# Side-chain changes in a nanobody against a mycobacterial GAF domain-containing protein

The target is a GAF domain-containing protein from Mycobacterium.

Target sequence: MSWCTVLRSSGGELHRLAGSPGAPETRANSAPWLPIERAAALDGGADWVPQAWRDMDTTMVAAPLGDTHTAVVLGRPGPEFRPSEVARLGYLAGIVATMLR

Starting nanobody, numbered sequentially rather than by an antibody scheme: EVQLVESGGGLVQPGGSLRLSCAASGRLSSFAITAWFRQAPGQEREFVAGIKRRRDKTLYADSVRGRFTNSRDNSKNTLYLQMNSLRAEDTAVYYCAAAYGYYADEEPKEGSYSYWGQGTLVTVSS

This is the structural model for those sequences.
């Protein structure tokens, strides 16, 4: 199941600003990869990832959304995001950020 | 803050072997990719070897392929670089690097890594 979420790191806390059905609950999760300066593949098996998603072999990609402390994250089971898919998320997040102004 | 500390550098004769270690203060299983770089005097820092955590995929620069083996031991929270058949041109300061994510097709680039050790000197000389 693919999902999307928008996270913001502020004051040492992690806030979920938006999320599709199936996005992980993030209130207790850390995001050590924030702040993020450009789109990057994230490792769905890393220790900071909730156990349920690690067990599902989830792959993830994140991009900054308007500033480096706010990010959109896509997750899906299955193959790693290809480089072109990572770049595409970065481009689309930039467009979305402009529209949200 | 994540800290990386290299050790195991030293003086070795051509054809010899040396094993470098990199101890991490954070858990290695939190990083998406870890790597070794090196810098010879007057040269830019260059990629040597890397490991993606996912599926333990290893990457090697052409200049060291077949002679160097990188590995990690999550239980000891340590990265290793086994260097065999050393040559004078392997003389450099060797650095450990890590990142929580990677930028597509830029795994060999130093700009893809957020955390760096202080380096350990390897000298290959008779």
């Amino acid at each position: 199941m693919s999902w999307c979420t928008v996270l913001r790191s502020s004051g040492g806390e992690l806030h979920r600003l938006a999320g599709s059905p199936g996005a992980p609950e993030t209130r207790a999760n850390s995001a050590p990869w924030l702040p993020i300066e450009r789109a990057a593949a994230l490792d769905g098996g890393a220790d900071w990832v909730p156990q349920a998603w690690r067990d599902m072999d989830t792959t993830m990609v994140a991009a900054p959304l308007g500033d480096t402390h706010t990010a959109v994250v896509l997750g899906r089971p299955g193959p790693e995001f290809r480089p072109s898919e990572v770049a595409r998320l970065g481009y689309l997040a930039g467009i979305v950020a402009t529209m949200l102004r | 803050e994540v800290q990386l500390v290299e050790s195991g550098g030293g003086l070795v004769q051509p054809g010899g072997s040396l094993r470098l270690s990199c101890a991490a203060s954070g858990r290695l299983s939190s990083f998406a990719i870890t790597a070794w770089f090196r810098q010879a005097p007057g040269q830019e820092r260059e990629f040597v070897a890397g490991i993606k955590r996912r599926r333990d995929k290893t990457l090697y620069a052409d200049s060291v392929r077949g002679r160097f083996t990188n590995s990690r031991d999550n239980s000891k929270n340590t990265l290793y670089l086994q260097m065999n058949s050393l040559r004078a041109e392997d003389t450099a300061v060797y650095y450990c690097a890590a990142a929580y994510g990677y930028y597509a097709d830029e795994e060999p680039k130093e700009g893809s890594y957020s955390y760096w050790g202080q380096g350990t000197l390897v000298t290959v000389s008779s």

All structures and binding effects here are computed and would need confirming by experiment.

## Trial 1: S29G

S29G removes a CDR1 side chain that hydrogen-bonds to target Asp47; the two residues also pair through their backbones. When you put it into the binder, predicted affinity rises, and the change is carried forward.

Gly29 keeps the backbone bond, and neighbouring Ser30 now rests against target Trp48 and bonds to its backbone, although binder Arg54 loses a salt bridge to target Asp57. Glycine's flexibility may let the loop settle more closely.

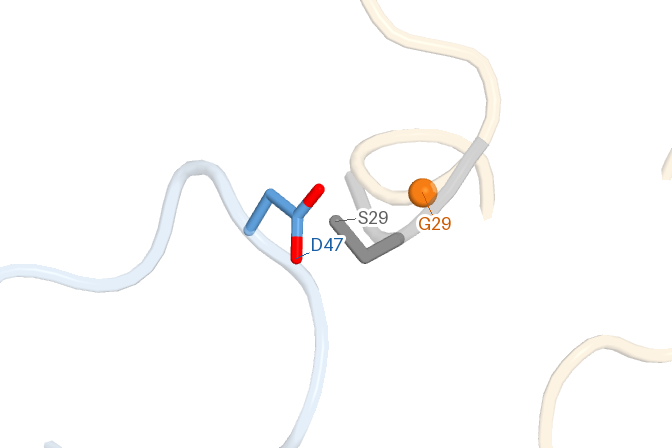
S29G beside target Asp47, with the old side chain gray, the new one orange and target residues blue. The close-ups each come from a single predicted structure, whose polar contacts are dashed; a bond that most other predictions lack is treated as absent in the text.

## Trial 2: S30E and Y100A

S30E replaces the serine against target Trp48, while Y100A removes a CDR3 ring lying on target Pro32 and Trp33. With both in place, predicted binding is much weaker than for the best design so far.

No reliable bound arrangement emerges. Losing the ring could be responsible, as could bringing a carboxylate near target Asp47.

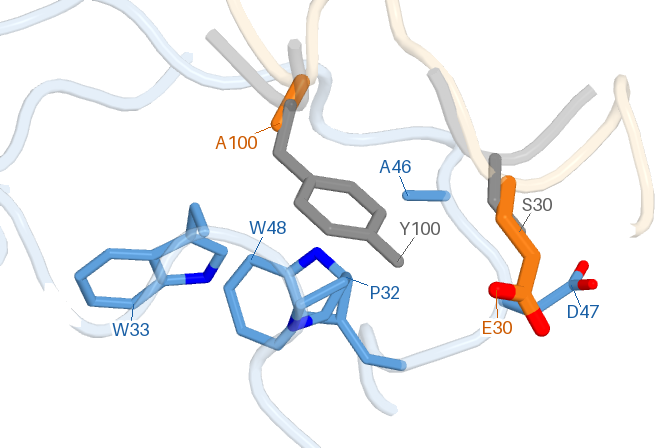
S30E and Y100A with target Pro32, Trp33, Asp47 and Trp48.

## Trial 3: Y100D

Y100D alone trades the ring on target Pro32 and Trp33 for a short acid. This binder is likely to be far looser than the best design so far.

Its placement is uncertain, but proline and tryptophan would offer little compensation for stripping water from a charge.

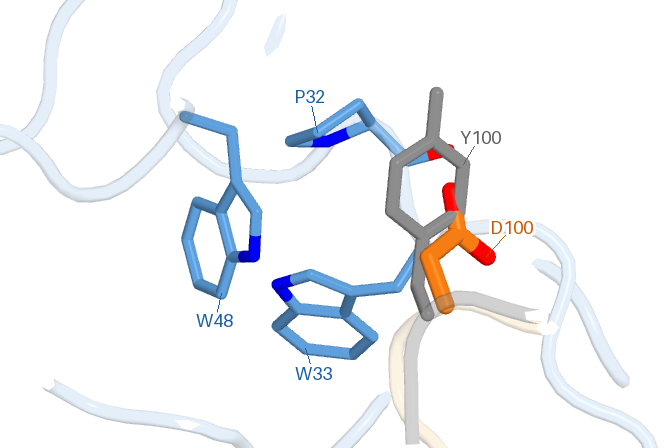
Y100D laid onto the earlier pose, with target Pro32, Trp33 and Trp48.

## Trial 4: Y100S

Y100S offers the same proline and tryptophan a small, neutral side chain instead of the ring. The variant is predicted to bind much less strongly than the best design so far.

Again there is no dependable pose. Serine is uncharged, so the missing ring looks like the common cause.

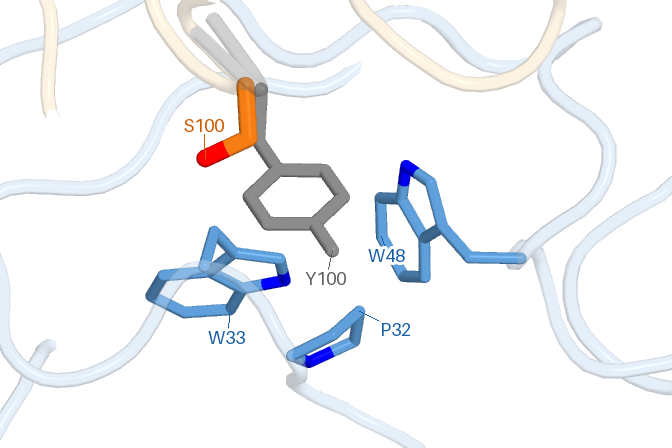
Y100S superimposed on the earlier pose, with target Pro32, Trp33 and Trp48.

## Trial 5: G111W

G111W adds an indole in CDR3, where glycine only grazes target Arg38. When you make this change, predicted affinity holds, and it is not adopted.

Trp111 lies against that arginine and hydrogen-bonds to it through the backbone. These contacts look favorable and do not explain the lack of gain.

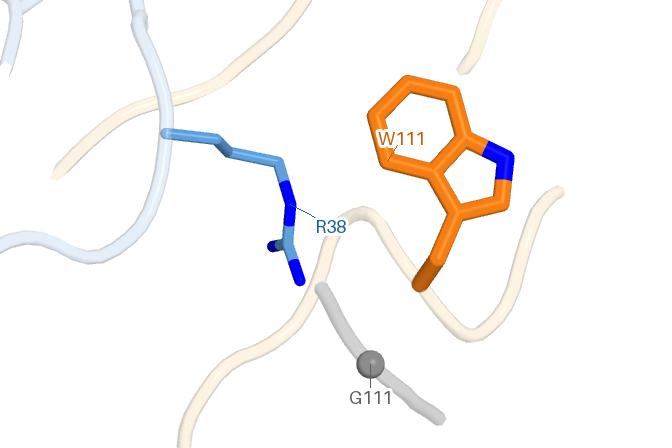
G111W beside target Arg38.

## Trial 6: Y103D and A104L

In CDR3, Y103D replaces a ring covering target Arg38, Ala39 and Ala40, and A104L enlarges a residue just reaching target Pro83. With the pair in place, modelled binding is weaker than for the best design so far.

Leu104 nestles against target Ala41, Pro83 and Val86, but Asp103 hardly reaches the surface, and binder Ser30 leaves target Trp48. The losses plausibly outweigh the new hydrophobic contact, though neither change is isolated.

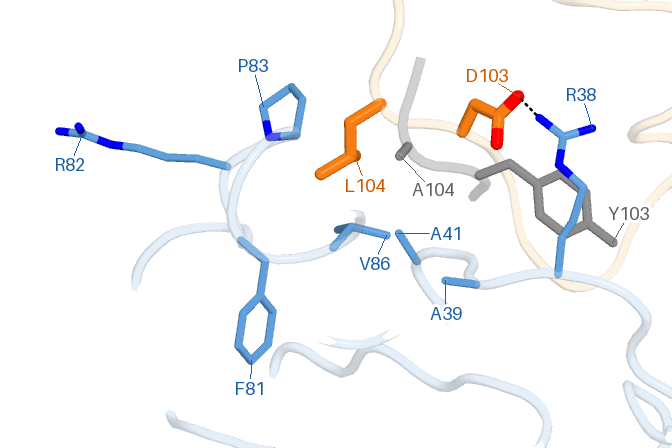
Y103D and A104L, with the old binder laid onto the new pose, near target Arg38, Ala39, Ala41, Pro83 and Val86.

## Trial 7: G29W

G29W puts bulk on the CDR1 glycine whose backbone pairs with target Asp47. The prediction is a looser binder than the best design so far.

Trp29 merely brushes target Ala46 and Asp47. The backbone bond goes, as does binder Ser30's hold on target Trp48, although binder Arg54 regains target Asp57. Since glycine also outperforms serine, this loop probably sits best without a side chain here.

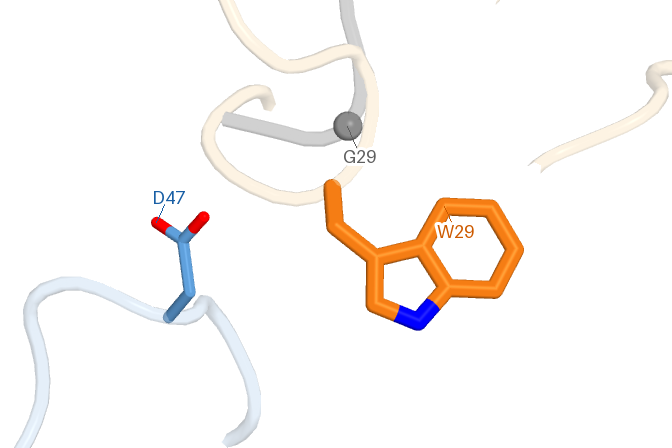
G29W beside target Asp47.

## Trial 8: R54K

R54K alters the CDR2 arginine that leans on target Glu80 and forms a salt bridge with it. The variant is computed to bind about as strongly as the best design so far, and arginine stays.

Lys54 preserves both interactions, while binder Tyr103 slips off target Ala39. Either positive side chain seems to serve.

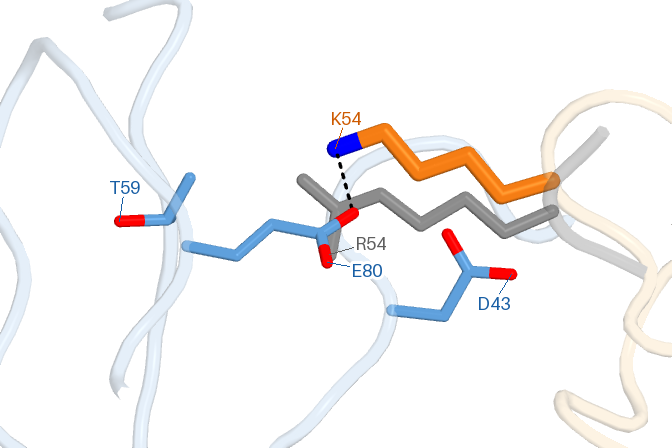
R54K with target Asp43, Thr59 and Glu80.

## Trial 9: Y100L

Y100L swaps the ring on target Pro32 and Trp33 for a branched hydrocarbon. When you introduce it, predicted affinity falls sharply.

The binder cannot be placed with confidence. Taken with aspartate and serine, this suggests that hydrophobicity alone is insufficient and that the patch needs tyrosine's reach or flat aromatic face.

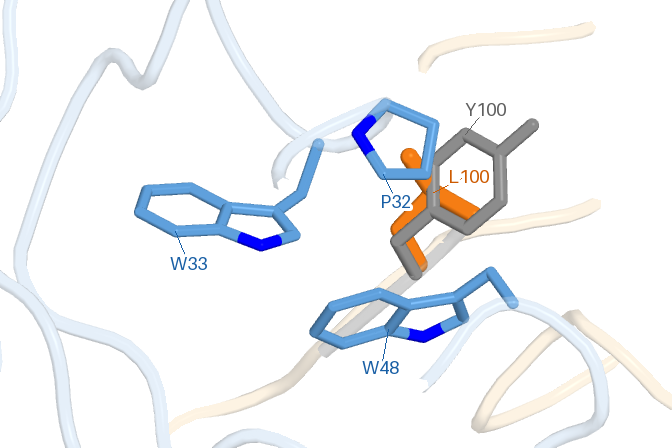
Y100L laid onto the earlier pose, with target Pro32, Trp33 and Trp48.

## Trial 10: R53H

R53H shortens a CDR2 arginine that runs along target Asp43, Gly45 and Ala46, forming a salt bridge with the aspartate. With histidine in place, predicted binding is about the same as for the best design so far, which keeps Arg53.

His53 only skims target Asp43, and binder Ser30 loses target Trp48. Binder Arg54 may compensate, gaining a salt bridge to target Asp57 and hydrogen bonds to the backbone there and at Thr58.

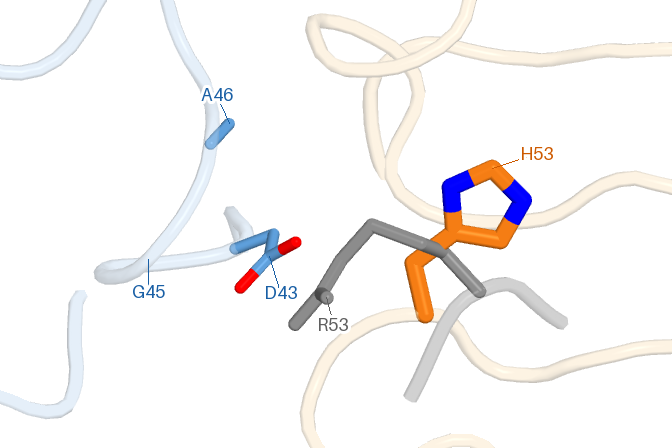
R53H with target Asp43, Gly45 and Ala46.

## Trial 11: G101V and G111K

G101V and G111K give side chains to two CDR3 glycines, the first in glancing contact with target Ala40 and Ala41, the second with target Arg38. This binder is expected to be far tighter than the best design so far, and both changes are carried forward.

Val101 fits against target Trp33, Ala40 and Leu42, and binder Tyr102 gains a hydrogen bond to target Asp43. Lys111 lies along target Arg38 and makes a backbone hydrogen bond to it, despite their like charges. Filling the hydrophobic space with valine is an attractive explanation, but neither change is tested alone.

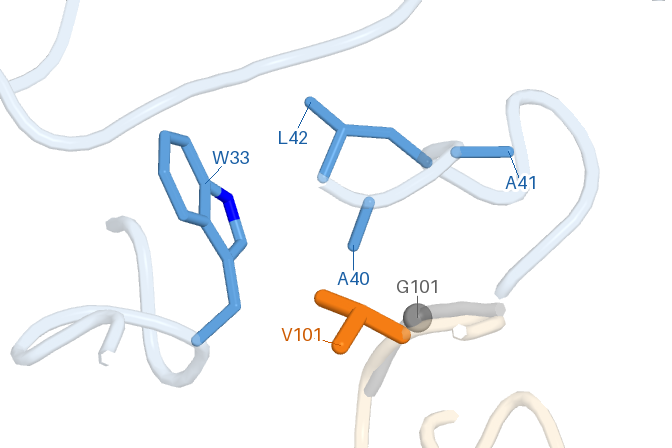
G101V with target Trp33, Ala40, Ala41 and Leu42.

## Trial 12: R53K and R54V

R53K and R54V replace the CDR2 arginines paired with target Asp43 and Glu80, respectively. The variant is predicted to bind much less strongly than the best design so far.

There is no trustworthy pose to inspect. Valine cannot form a salt bridge and lysine lacks arginine's broad hydrogen-bonding tip, so either could contribute.

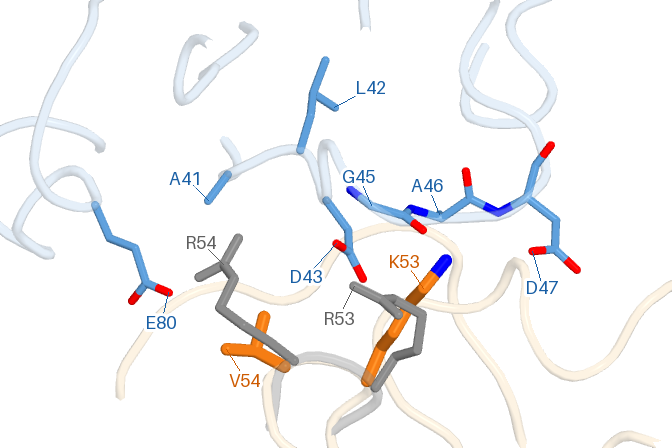
R53K and R54V laid onto the earlier pose, with target Asp43, Gly45, Ala46 and Glu80.

## Trial 13: Y102H

Y102H alters the CDR3 tyrosine that pairs backbones with target Ala41 and both touches and hydrogen-bonds to target Asp43. When you put histidine here, predicted affinity drops steeply.

His102 makes no lasting contact. Binder Val101, Ala104 and Lys111 also lose interactions, while CDR1 and CDR2 pick up others. The tyrosine probably helps seat much of CDR3.

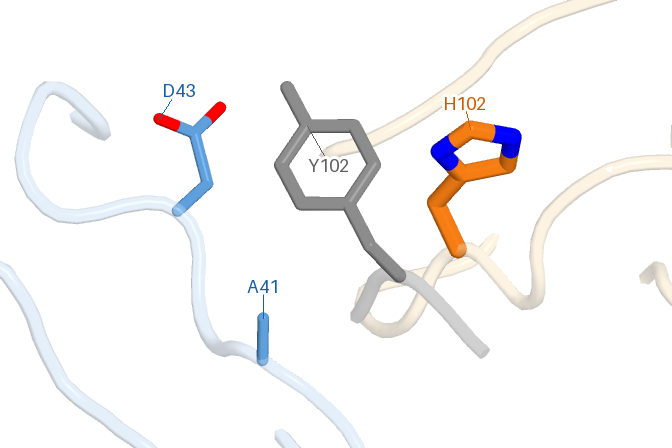
Y102H with target Ala41 and Asp43.

## Trial 14: R54E

R54E reverses the charge on the binder's side of the salt bridge to target Glu80. With it in place, computed binding is much weaker than for the best design so far.

The two glutamates now sit close together, and binder Tyr102 loses its hold on target Asp43. Repulsion is the likely reason, consistent with lysine being tolerated.

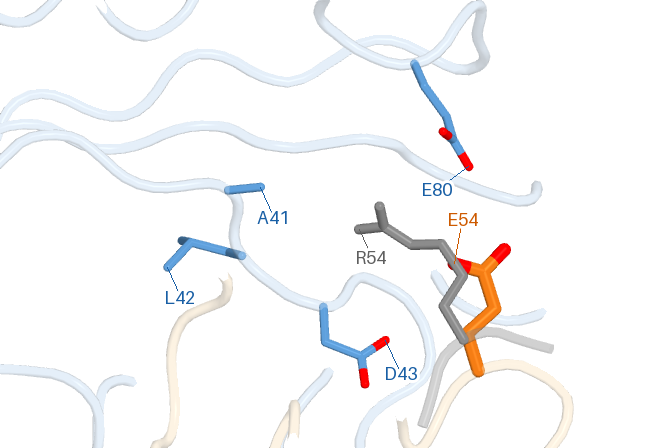
R54E with target Ala41, Leu42, Asp43 and Glu80.

## Trial 15: Y103D and K111G

Y103D removes the ring on target Arg38 and Ala40, and K111G removes the lysine alongside that same arginine. The predicted result is a far looser binder than the best design so far.

Neither new residue holds onto the target, and binder Ala104 leaves target Pro83. An acid near an arginine sounds appealing, but again no salt bridge appears. Lost surface contact probably matters, though the cost cannot be divided between the changes.

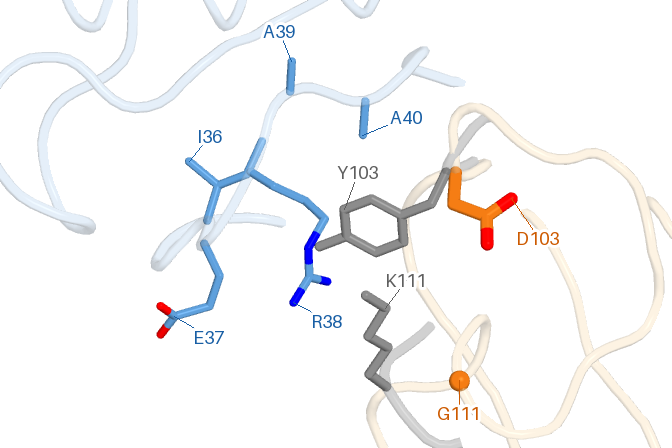
Y103D and K111G with target Ile36 through Ala40.

## Trial 16: R53N and R54Y

R53N and R54Y put neutral residues in place of the arginines paired with target Asp43 and Glu80. The variant is modelled to bind less strongly than the best design so far.

Asn53 hydrogen-bonds to the aspartate and Tyr54 rests on the glutamate, but neutral contacts seem not to make up for the salt bridges. Binder Ser30 also leaves target Trp48, and binder Tyr102 loses its hydrogen bond to target Asp43.

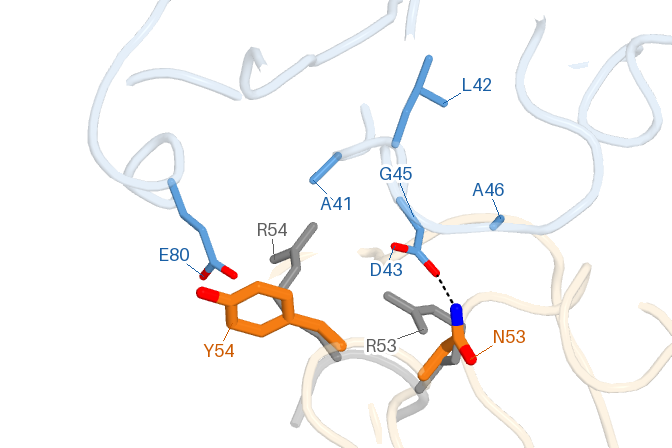
R53N and R54Y with target Asp43, Gly45, Ala46 and Glu80.

## The final design: S29G, G101V and G111K

The best design overall carries these three changes and is predicted to bind far more strongly than the starting nanobody, with a confidently modelled interface.

Final sequence: EVQLVESGGGLVQPGGSLRLSCAASGRLGSFAITAWFRQAPGQEREFVAGIKRRRDKTLYADSVRGRFTNSRDNSKNTLYLQMNSLRAEDTAVYYCAAAYVYYADEEPKEKSYSYWGQGTLVTVSS

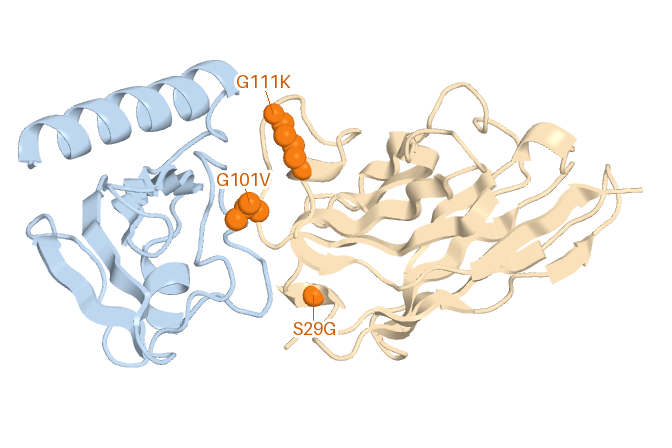
The final complex, with the target pale blue, the binder pale orange and side chains that differ from the start as orange spheres.

## What this target wants from a binder

The predictions favor an aromatic and hydrophobic CDR3: Tyr100 on target Pro32 and Trp33, Val101 against target Trp33, Ala40 and Leu42, and Tyr102 bonded to target Ala41 and Asp43. Binder Tyr103 and Lys111 lie against target Arg38, which forms a salt bridge with binder Glu106.

In CDR2 they favor a positive residue at 54, facing target Glu80. Binder Arg53 pairs with target Asp43, although histidine is tolerated there. In CDR1 they favor glycine at 29, with its backbone bonded to target Asp47 and binder Ser30 on target Trp48.

The predictions argue against small or aliphatic replacements for binder Tyr100, histidine at 102, an acid at 54 and bulk at 29. Replacing both Arg53 and Arg54 also fares poorly, as does aspartate at 103, though that is only tested alongside other changes.